# Substitutions in a minibinder against the pG1 domain of Rho GTPase-activating protein 5

The target is the pG1 pseudoGTPase domain of human Rho GTPase-activating protein 5.

Target sequence: STNIDKVNLFILGKDGLAQELANEIRTQSTDDEYALDGKIYELDLRPVDAKSPYFLSQLWTAAFKPHGCFCVFNSIESLSFIGEFIGKIRTEASQIRKDKYMANLPFTLILANQRDSISKNLPILRHQGQQLANKLQCPFVDVPAGTYPRKFNETQIKQALRGVLESVKHNLDV

Starting binder sequence: MVRSLRRLIEKIKRLPDTDSEEYYFALFFVSFVLFYLRWFGDKNDPEMLRLVKEAERLVEEFLKR

Modelled complex:
Amino acid sequence: STNIDKVNLFILGKDGLAQELANEIRTQSTDDEYALDGKIYELDLRPVDAKSPYFLSQLWTAAFKPHGCFCVFNSIESLSFIGEFIGKIRTEASQIRKDKYMANLPFTLILANQRDSISKNLPILRHQGQQLANKLQCPFVDVPAGTYPRKFNETQIKQALRGVLESVKHNLDV
Amino acid sequence: MVRSLRRLIEKIKRLPDTDSEEYYFALFFVSFVLFYLRWFGDKNDPEMLRLVKEAERLVEEFLKR
């Protein structure tokens, strides 16, 4: 596509991870436009903290309909929450609301692999993250720290965006 | 979130058409409030526990339809 596509992305995480990832993506952007692989995207990022009392209203407003979701984790607990969230969206959106759009919402699992926020059991966490991603049939990206002062490695962020943006384009074109 | 759940349950019980978008939407929100409360709810709150049990019954009855 030669046109600028507007893409609404939820970023779900715990303990501020969603906001940190959103900030990193915005740092890579120019005026909310993100250039990737010869295309320009207008990214509308909505970071949502799992513990927010406004969690439901941030997911489900008439003003913001998500095209895709990044789910970022750095612990077994946050991974478990993400797995249940995705399963619930897919099961209940199709069963209660008969909503194929939400049942087919693209998800990408992101391991926030930073020195200060990661478990000493990283190999186990990475393995379990990959297993969940395989079970849910969604991409998995391991994102280590970037070069100081960046919290996220820029190359892996681009990889995560490439994956979700391709999935979003496919769903929008179908 | 407990107060929101109480209001949603009361709304669902008052809705005359159980095959309407309004009913589906309310039940969908109930289901997600249940999810949120399971993860972050006060397990020692008797009102929360009572409402969760009633909400679970409503969702289960709908899914059997």

All structures and outcomes here are computed predictions, not measurements, and real binding may differ.

## Trial 1: Ser31→Ala and Phe32→Asp

Together, the binder substitutions Ser31→Ala and Phe32→Asp are predicted to weaken binding. In the starting binder's second helix, Ser31 hydrogen-bonds to the target's Lys88 and Glu92, while Phe32 rests against its Phe85, Lys88 and Ile89. The variant cannot be placed reliably on the target. Losing the hydroxyl and bringing a charge to a largely nonpolar patch could each be costly, but their effects cannot be separated. Neither substitution is kept.

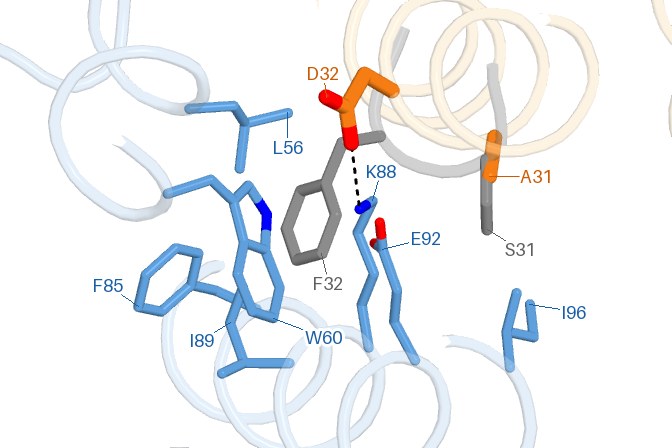
Ser31→Ala and Phe32→Asp, with old side chains in gray, new ones in orange, and target residues including Phe85, Lys88, Ile89 and Glu92 in blue. Throughout, dashed lines are the polar contacts of just the one model drawn; only those that persist from model to model count as bonds in the text.

## Trial 2: Arg7→Asn

Arg7→Asn, in the binder's first helix, leaves predicted binding about the same. Neither side chain makes lasting contact with the target, which probably explains why removing the charge matters so little. The starting sequence remains the best design so far.

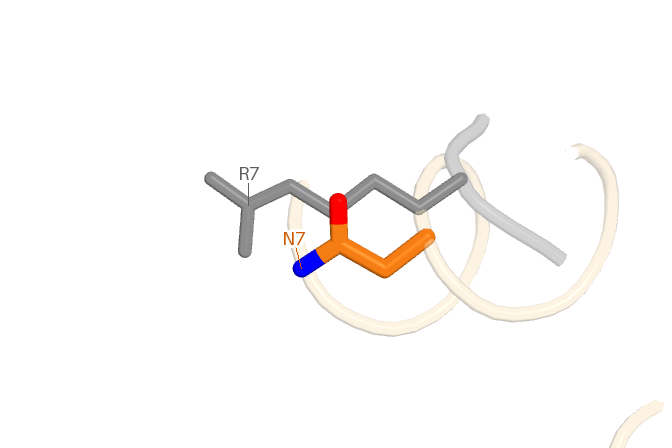
Arg7→Asn on the binder, with no target residue near enough to be drawn.

## Trial 3: Phe25→Asp, Tyr36→Phe and Phe40→Tyr

Combining Phe25→Asp, Tyr36→Phe and Phe40→Tyr in the second helix makes no appreciable difference to predicted binding. Asp25 forms a salt bridge with the target's Arg97, where Phe25 only packed against it. Phe36 gives up the tyrosine's hydrogen bonds to the target backbone at Lys51 and Ser52 and settles among the target's Phe55, Phe81 and Phe85. Tyr40 preserves the old ring's contacts and adds a hydrogen bond to the target's Glu77. Gains and losses may cancel, or each may be small, and the set is not adopted.

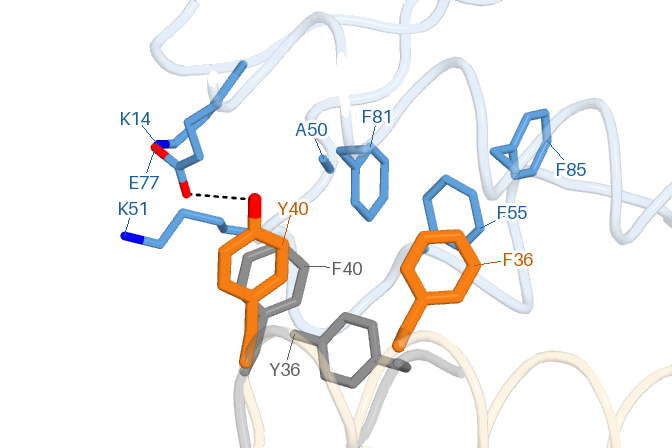
Tyr36→Phe and Phe40→Tyr, with target residues including Lys51, Phe55, Glu77 and Phe81.

## Trial 4: Tyr24→Arg

Tyr24→Arg, in the second helix, is predicted to strengthen binding. The tyrosine only grazes the target's Ile96 and Arg97, whereas arginine lies along its Ile96 and Lys98 and hydrogen-bonds to the Ile96 backbone. A long, flexible hydrogen-bond donor suits the end of a target helix, where backbone carbonyls often lack partners. That benefit appears to outweigh the nearby positive charge of Lys98 and a lost contact between binder Leu63 and target Gln95. Arg24 is carried forward.

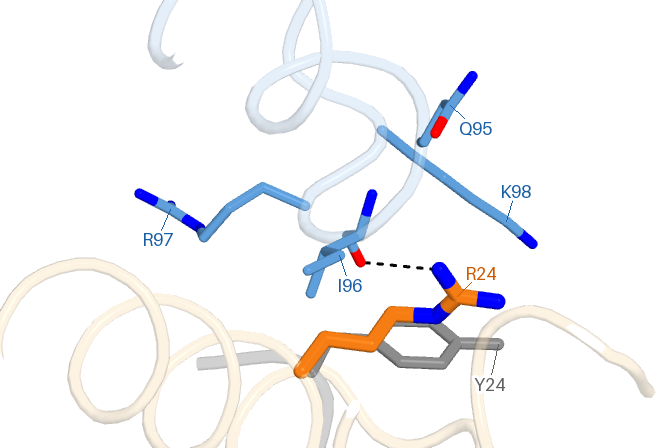
Tyr24→Arg beside the target's Gln95, Ile96, Arg97 and Lys98.

## Trial 5: Phe28→Trp and Val30→Ala

With Phe28→Trp and Val30→Ala, both in the second helix, binding is predicted to strengthen slightly. Trp28 covers much the same target surface as phenylalanine, touching Trp60, Glu92 and Arg97, though here not Ala93. Position 30 has no persistent target contact before or after. Elsewhere, binder Arg24 gains a hydrogen bond to the backbone of target Gln95, and binder Leu63 touches that residue again. The larger ring may adjust the fit, but neither substitution is tested alone. Both join the best design so far.

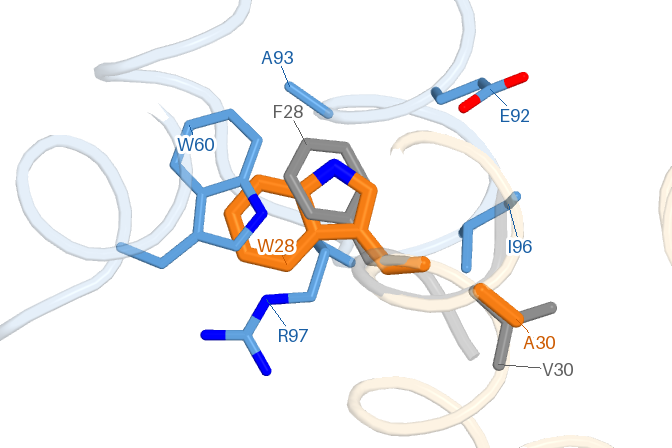
Phe28→Trp and Val30→Ala, with target residues including Trp60, Glu92 and Arg97.

## Trial 6: Phe62→Ala

In the third helix, Phe62→Ala is predicted to weaken binding slightly. The phenyl ring leans on the target's Ile96, which a methyl group can scarcely reach. Binder Arg24 also loses its hydrogen bonds to the target backbone, suggesting that the ring helps organize this edge of the interface. Phe62 stays.

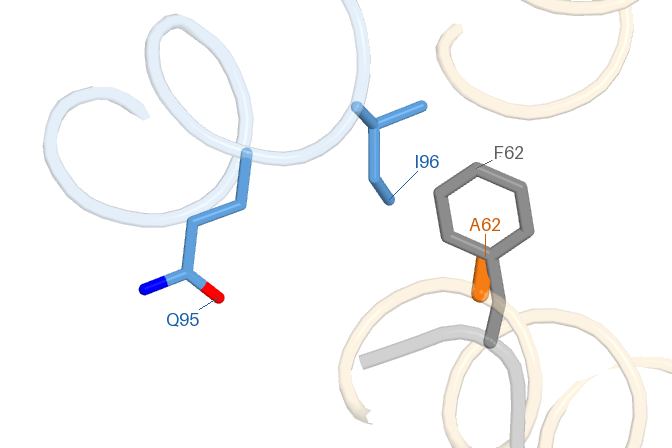
Phe62→Ala near the target's Gln95 and Ile96.

## Trial 7: Arg24→Asp, Trp28→Val and Trp39→Ile

The combination of Arg24→Asp, Trp28→Val and Trp39→Ile is predicted to weaken binding greatly. No dependable bound arrangement emerges, so only the old contacts offer clues. An aspartate side chain cannot donate Arg24's hydrogen bonds, and valine offers the target far less surface than Trp28. Farther along the second helix, Trp39 packs against the target's Ser80 and Phe81 and donates a hydrogen bond to its Glu84, a bond isoleucine cannot supply. Any of these losses could contribute, and all three substitutions are dropped.

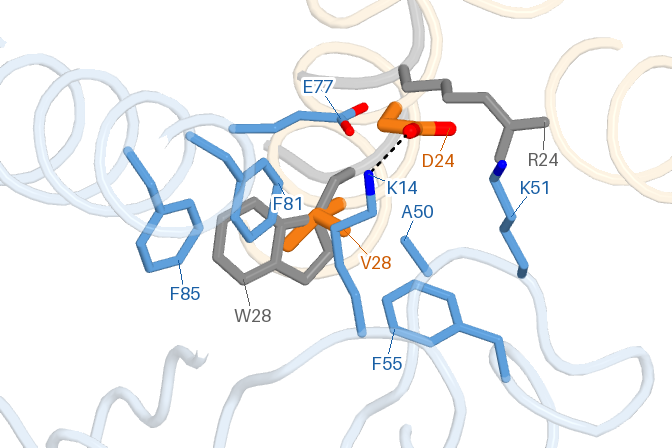
Arg24→Asp and Trp28→Val, with the old binder overlaid on the new pose and target residues including Lys51, Phe55 and Phe81.

## Trial 8: Phe29→Lys, Phe32→Ser and Phe62→Ala

After Phe29→Lys, Phe32→Ser and Phe62→Ala, predicted binding is essentially unchanged. Lys29, in the second helix, still touches the target's Trp60 but no longer its Leu56. Ser32 loses the target's Phe85, Lys88 and Ile89, yet stays against Leu56 and Trp60 and hydrogen-bonds to the latter. Ala62 again hardly reaches target Ile96.

The new hydrogen bond and some repacking, including binder Trp28 against target Ile89, may compensate for the missing rings. An aromatic residue at position 32 thus seems dispensable in this setting, although the variant is not taken forward.

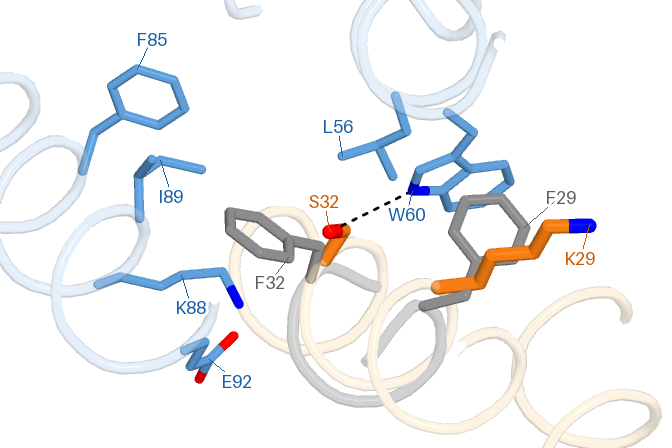
Phe29→Lys and Phe32→Ser, with target residues including Leu56, Trp60, Phe85 and Ile89.

## Trial 9: Ser31→His, Phe32→Trp and Trp39→Leu

Introducing Ser31→His, Phe32→Trp and Trp39→Leu is predicted to weaken binding sharply. The binder's position becomes uncertain, leaving no new contacts to interpret. Larger side chains at 31 and 32 might crowd the target helix around Lys88 and disrupt the bonds that serine made, while leucine cannot hydrogen-bond to target Glu84. The best design so far is retained.

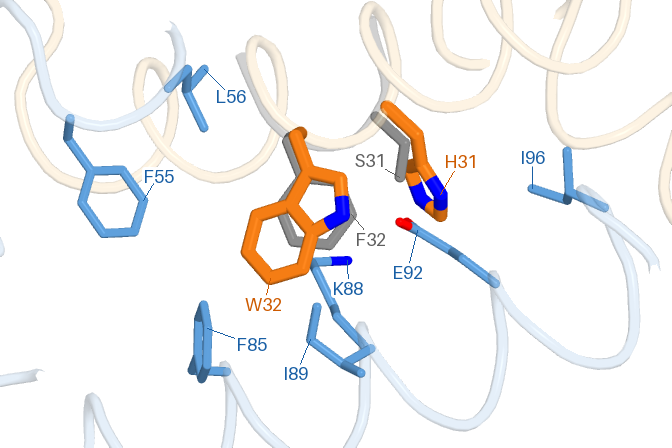
Ser31→His and Phe32→Trp, with target residues including Phe85, Lys88, Ile89 and Glu92.

## Trial 10: Arg7→Asn, Phe25→Asp and Lys53→Ala

Arg7→Asn, Phe25→Asp and Lys53→Ala, one in each binder helix, are together predicted to strengthen binding. Asp25 again replaces packing against the target's Arg97 with a salt bridge, and binder Trp28 gains contact with target Ile89. Positions 7 and 53 have no stable target contact in either design.

The salt bridge is a plausible explanation, but Phe25→Asp is never tested alone and brought no net gain with different companions in trial 3. All three substitutions also make the binder's net charge more negative, which might help near the target's basic residues. All are carried forward.

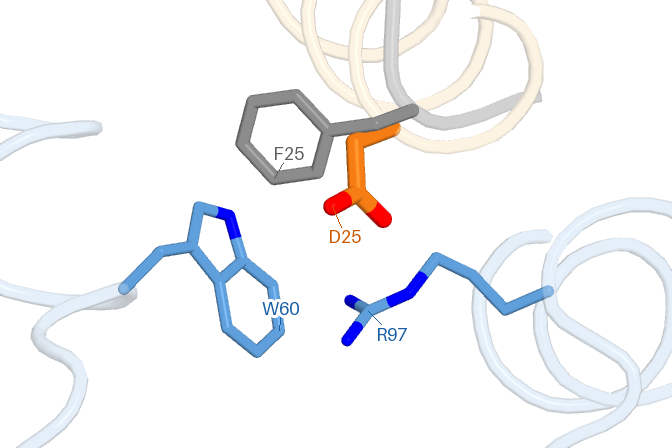
Phe25→Asp with the target's Trp60 and Arg97.

## Trial 11: Phe29→Glu, Trp39→Tyr and Phe62→Ala

When Phe29→Glu, Trp39→Tyr and Phe62→Ala are combined, binding is predicted to weaken. Glu29 touches the target's Leu56 instead of its Trp60, placing a charge by a nonpolar surface. Tyr39 maintains contact with target Phe81 and a hydrogen bond to Glu84, but loses Ser80. Ala62 leaves target Ile96 less covered, and binder Arg24 no longer bonds to that residue's backbone. Since Phe62→Ala alone carried a slight cost, it probably explains part of the decline. None of these substitutions is kept.

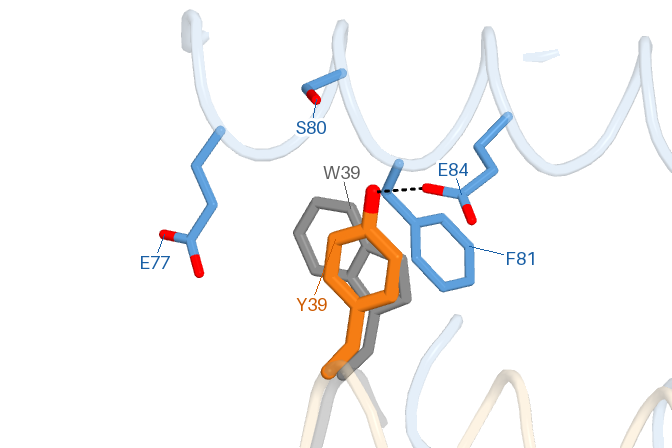
Trp39→Tyr with the target's Glu77, Ser80, Phe81 and Glu84.

## Trial 12: Trp39→Phe

On its own, Trp39→Phe is predicted to weaken binding greatly. Phenylalanine still meets the target's Phe81, but it loses contact with Ser80 and lacks the indole NH that bonds to Glu84. Two helical turns away, binder Ser31 also loses its side-chain hydrogen bonds to target Lys88 and Glu92. Aromatic character alone appears insufficient at position 39, where tryptophan's size and donor group may help seat the whole helix. Trp39 remains.

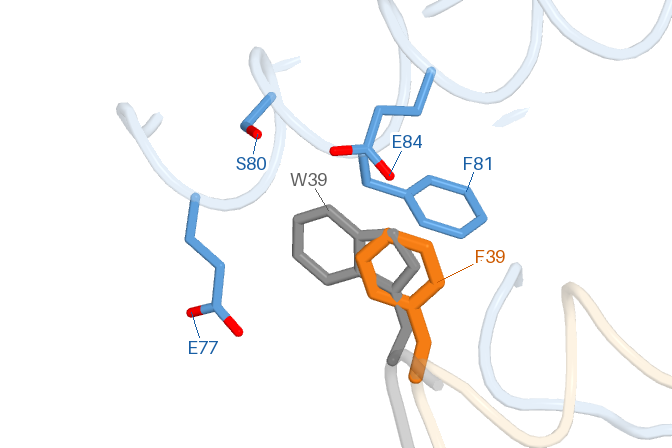
Trp39→Phe with the target's Glu77, Ser80, Phe81 and Glu84.

## Trial 13: Phe32→Val, Val59→Asn and Leu63→Gln

Phe32→Val, Val59→Asn and Leu63→Gln bring a large predicted weakening of binding. The binder shifts, and Val32 touches the target's Leu56, Ser57 and Lys88 while losing Trp60, Phe85 and Ile89. In the third helix, Asn59 loses valine's marginal contacts, and Gln63 only brushes target Ile96, where leucine packed against both Gln95 and Ile96. Binder Leu27 also parts from Ile96.

Because serine was tolerated at position 32 in trial 8, ring loss alone is an incomplete explanation. Valine cannot make serine's hydrogen bond, and the polar replacements may loosen the third helix's packing. The variant is set aside.

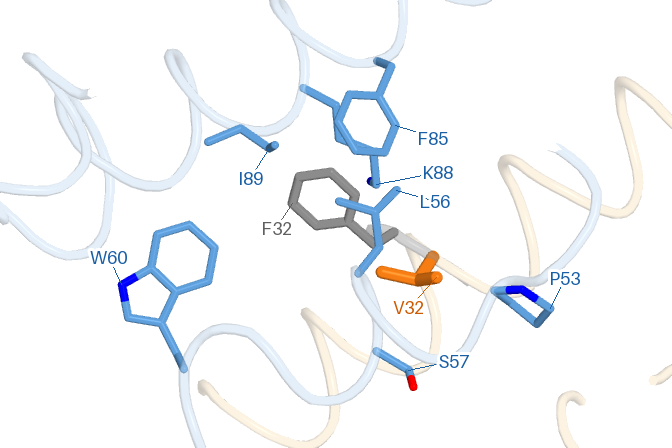
Phe32→Val, with target residues including Leu56, Ser57, Trp60 and Lys88.

## Trial 14: Arg24→Leu and Tyr36→Met

Pairing Arg24→Leu with Tyr36→Met is predicted to weaken binding severely. The variant has no trustworthy placement on the target. Both old side chains hydrogen-bond to the target backbone, Arg24 at Gln95 and Ile96 and Tyr36 at Lys51, and neither replacement can do the same. Earlier designs held their place without Arg24, even with phenylalanine at 36, so the loss of the ring at 36 or the combination may be what matters. Neither substitution is adopted.

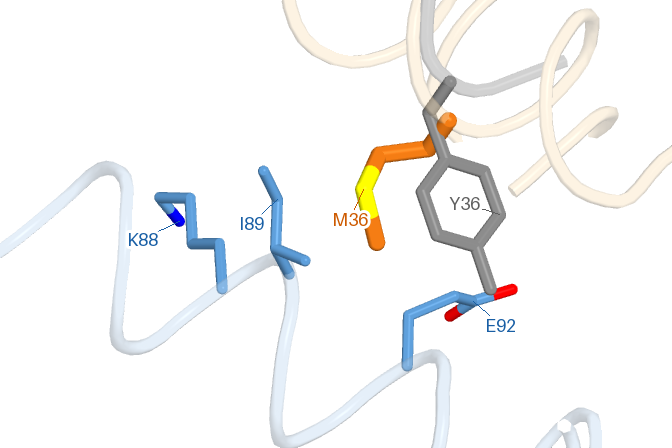
Tyr36→Met, with the old binder overlaid on the new pose and the target's Lys88, Ile89 and Glu92.

## The final design and what the target favors

The best design overall is that of trial 10, carrying Arg7→Asn, Tyr24→Arg, Phe25→Asp, Phe28→Trp, Val30→Ala and Lys53→Ala. It is predicted to bind far more strongly than the starting design, with moderate confidence in the modelled interface.

Final binder sequence: MVRSLRNLIEKIKRLPDTDSEEYRDALWFASFVLFYLRWFGDKNDPEMLRLVAEAERLVEEFLKR

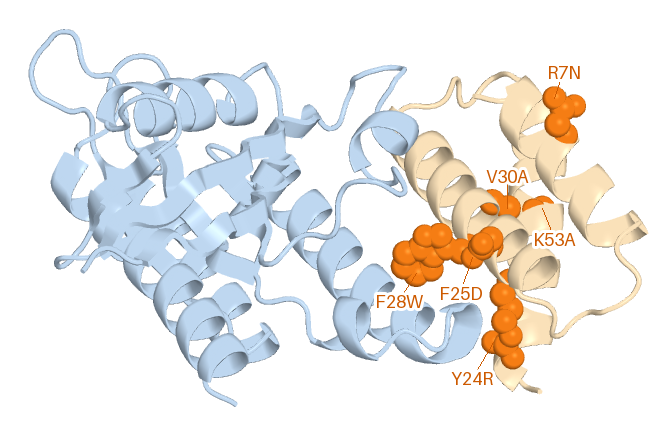
The whole final complex, with the target in pale blue, the binder in pale orange and side chains that differ from the start as orange spheres.

The predictions favor a largely aromatic face on the binder's second helix, with polar contacts along it. The clearest preferences are arginine at 24, reaching the target backbone at Gln95 and Ile96, and tryptophan at 39, packing against the target's Ser80 and Phe81 while bonding to its Glu84. Aspartate at 25, opposite target Arg97, and tryptophan at 28, against target Trp60, are supported only as parts of combinations.

Along the same helix, the favored design has a small hydrogen-bonding Ser31 by the target's Lys88 and Glu92, with rings at binder positions 32, 35, 36 and 40 over the target surface around Phe55, Phe81 and Phe85. Nonpolar Leu27, Phe62 and Leu63 on the binder surround target Ile96. There is some latitude: Phe36 with Tyr40, and Lys29 with Ser32, are tolerated within the sets tried.

The predictions argue most directly against phenylalanine at 39 and, mildly, against alanine at 62. They also disfavor combinations that enlarge 31 and 32, put an acid at 29 or 32, pair valine at 32 with polar residues at 59 and 63, or remove both the arginine at 24 and the ring at 36.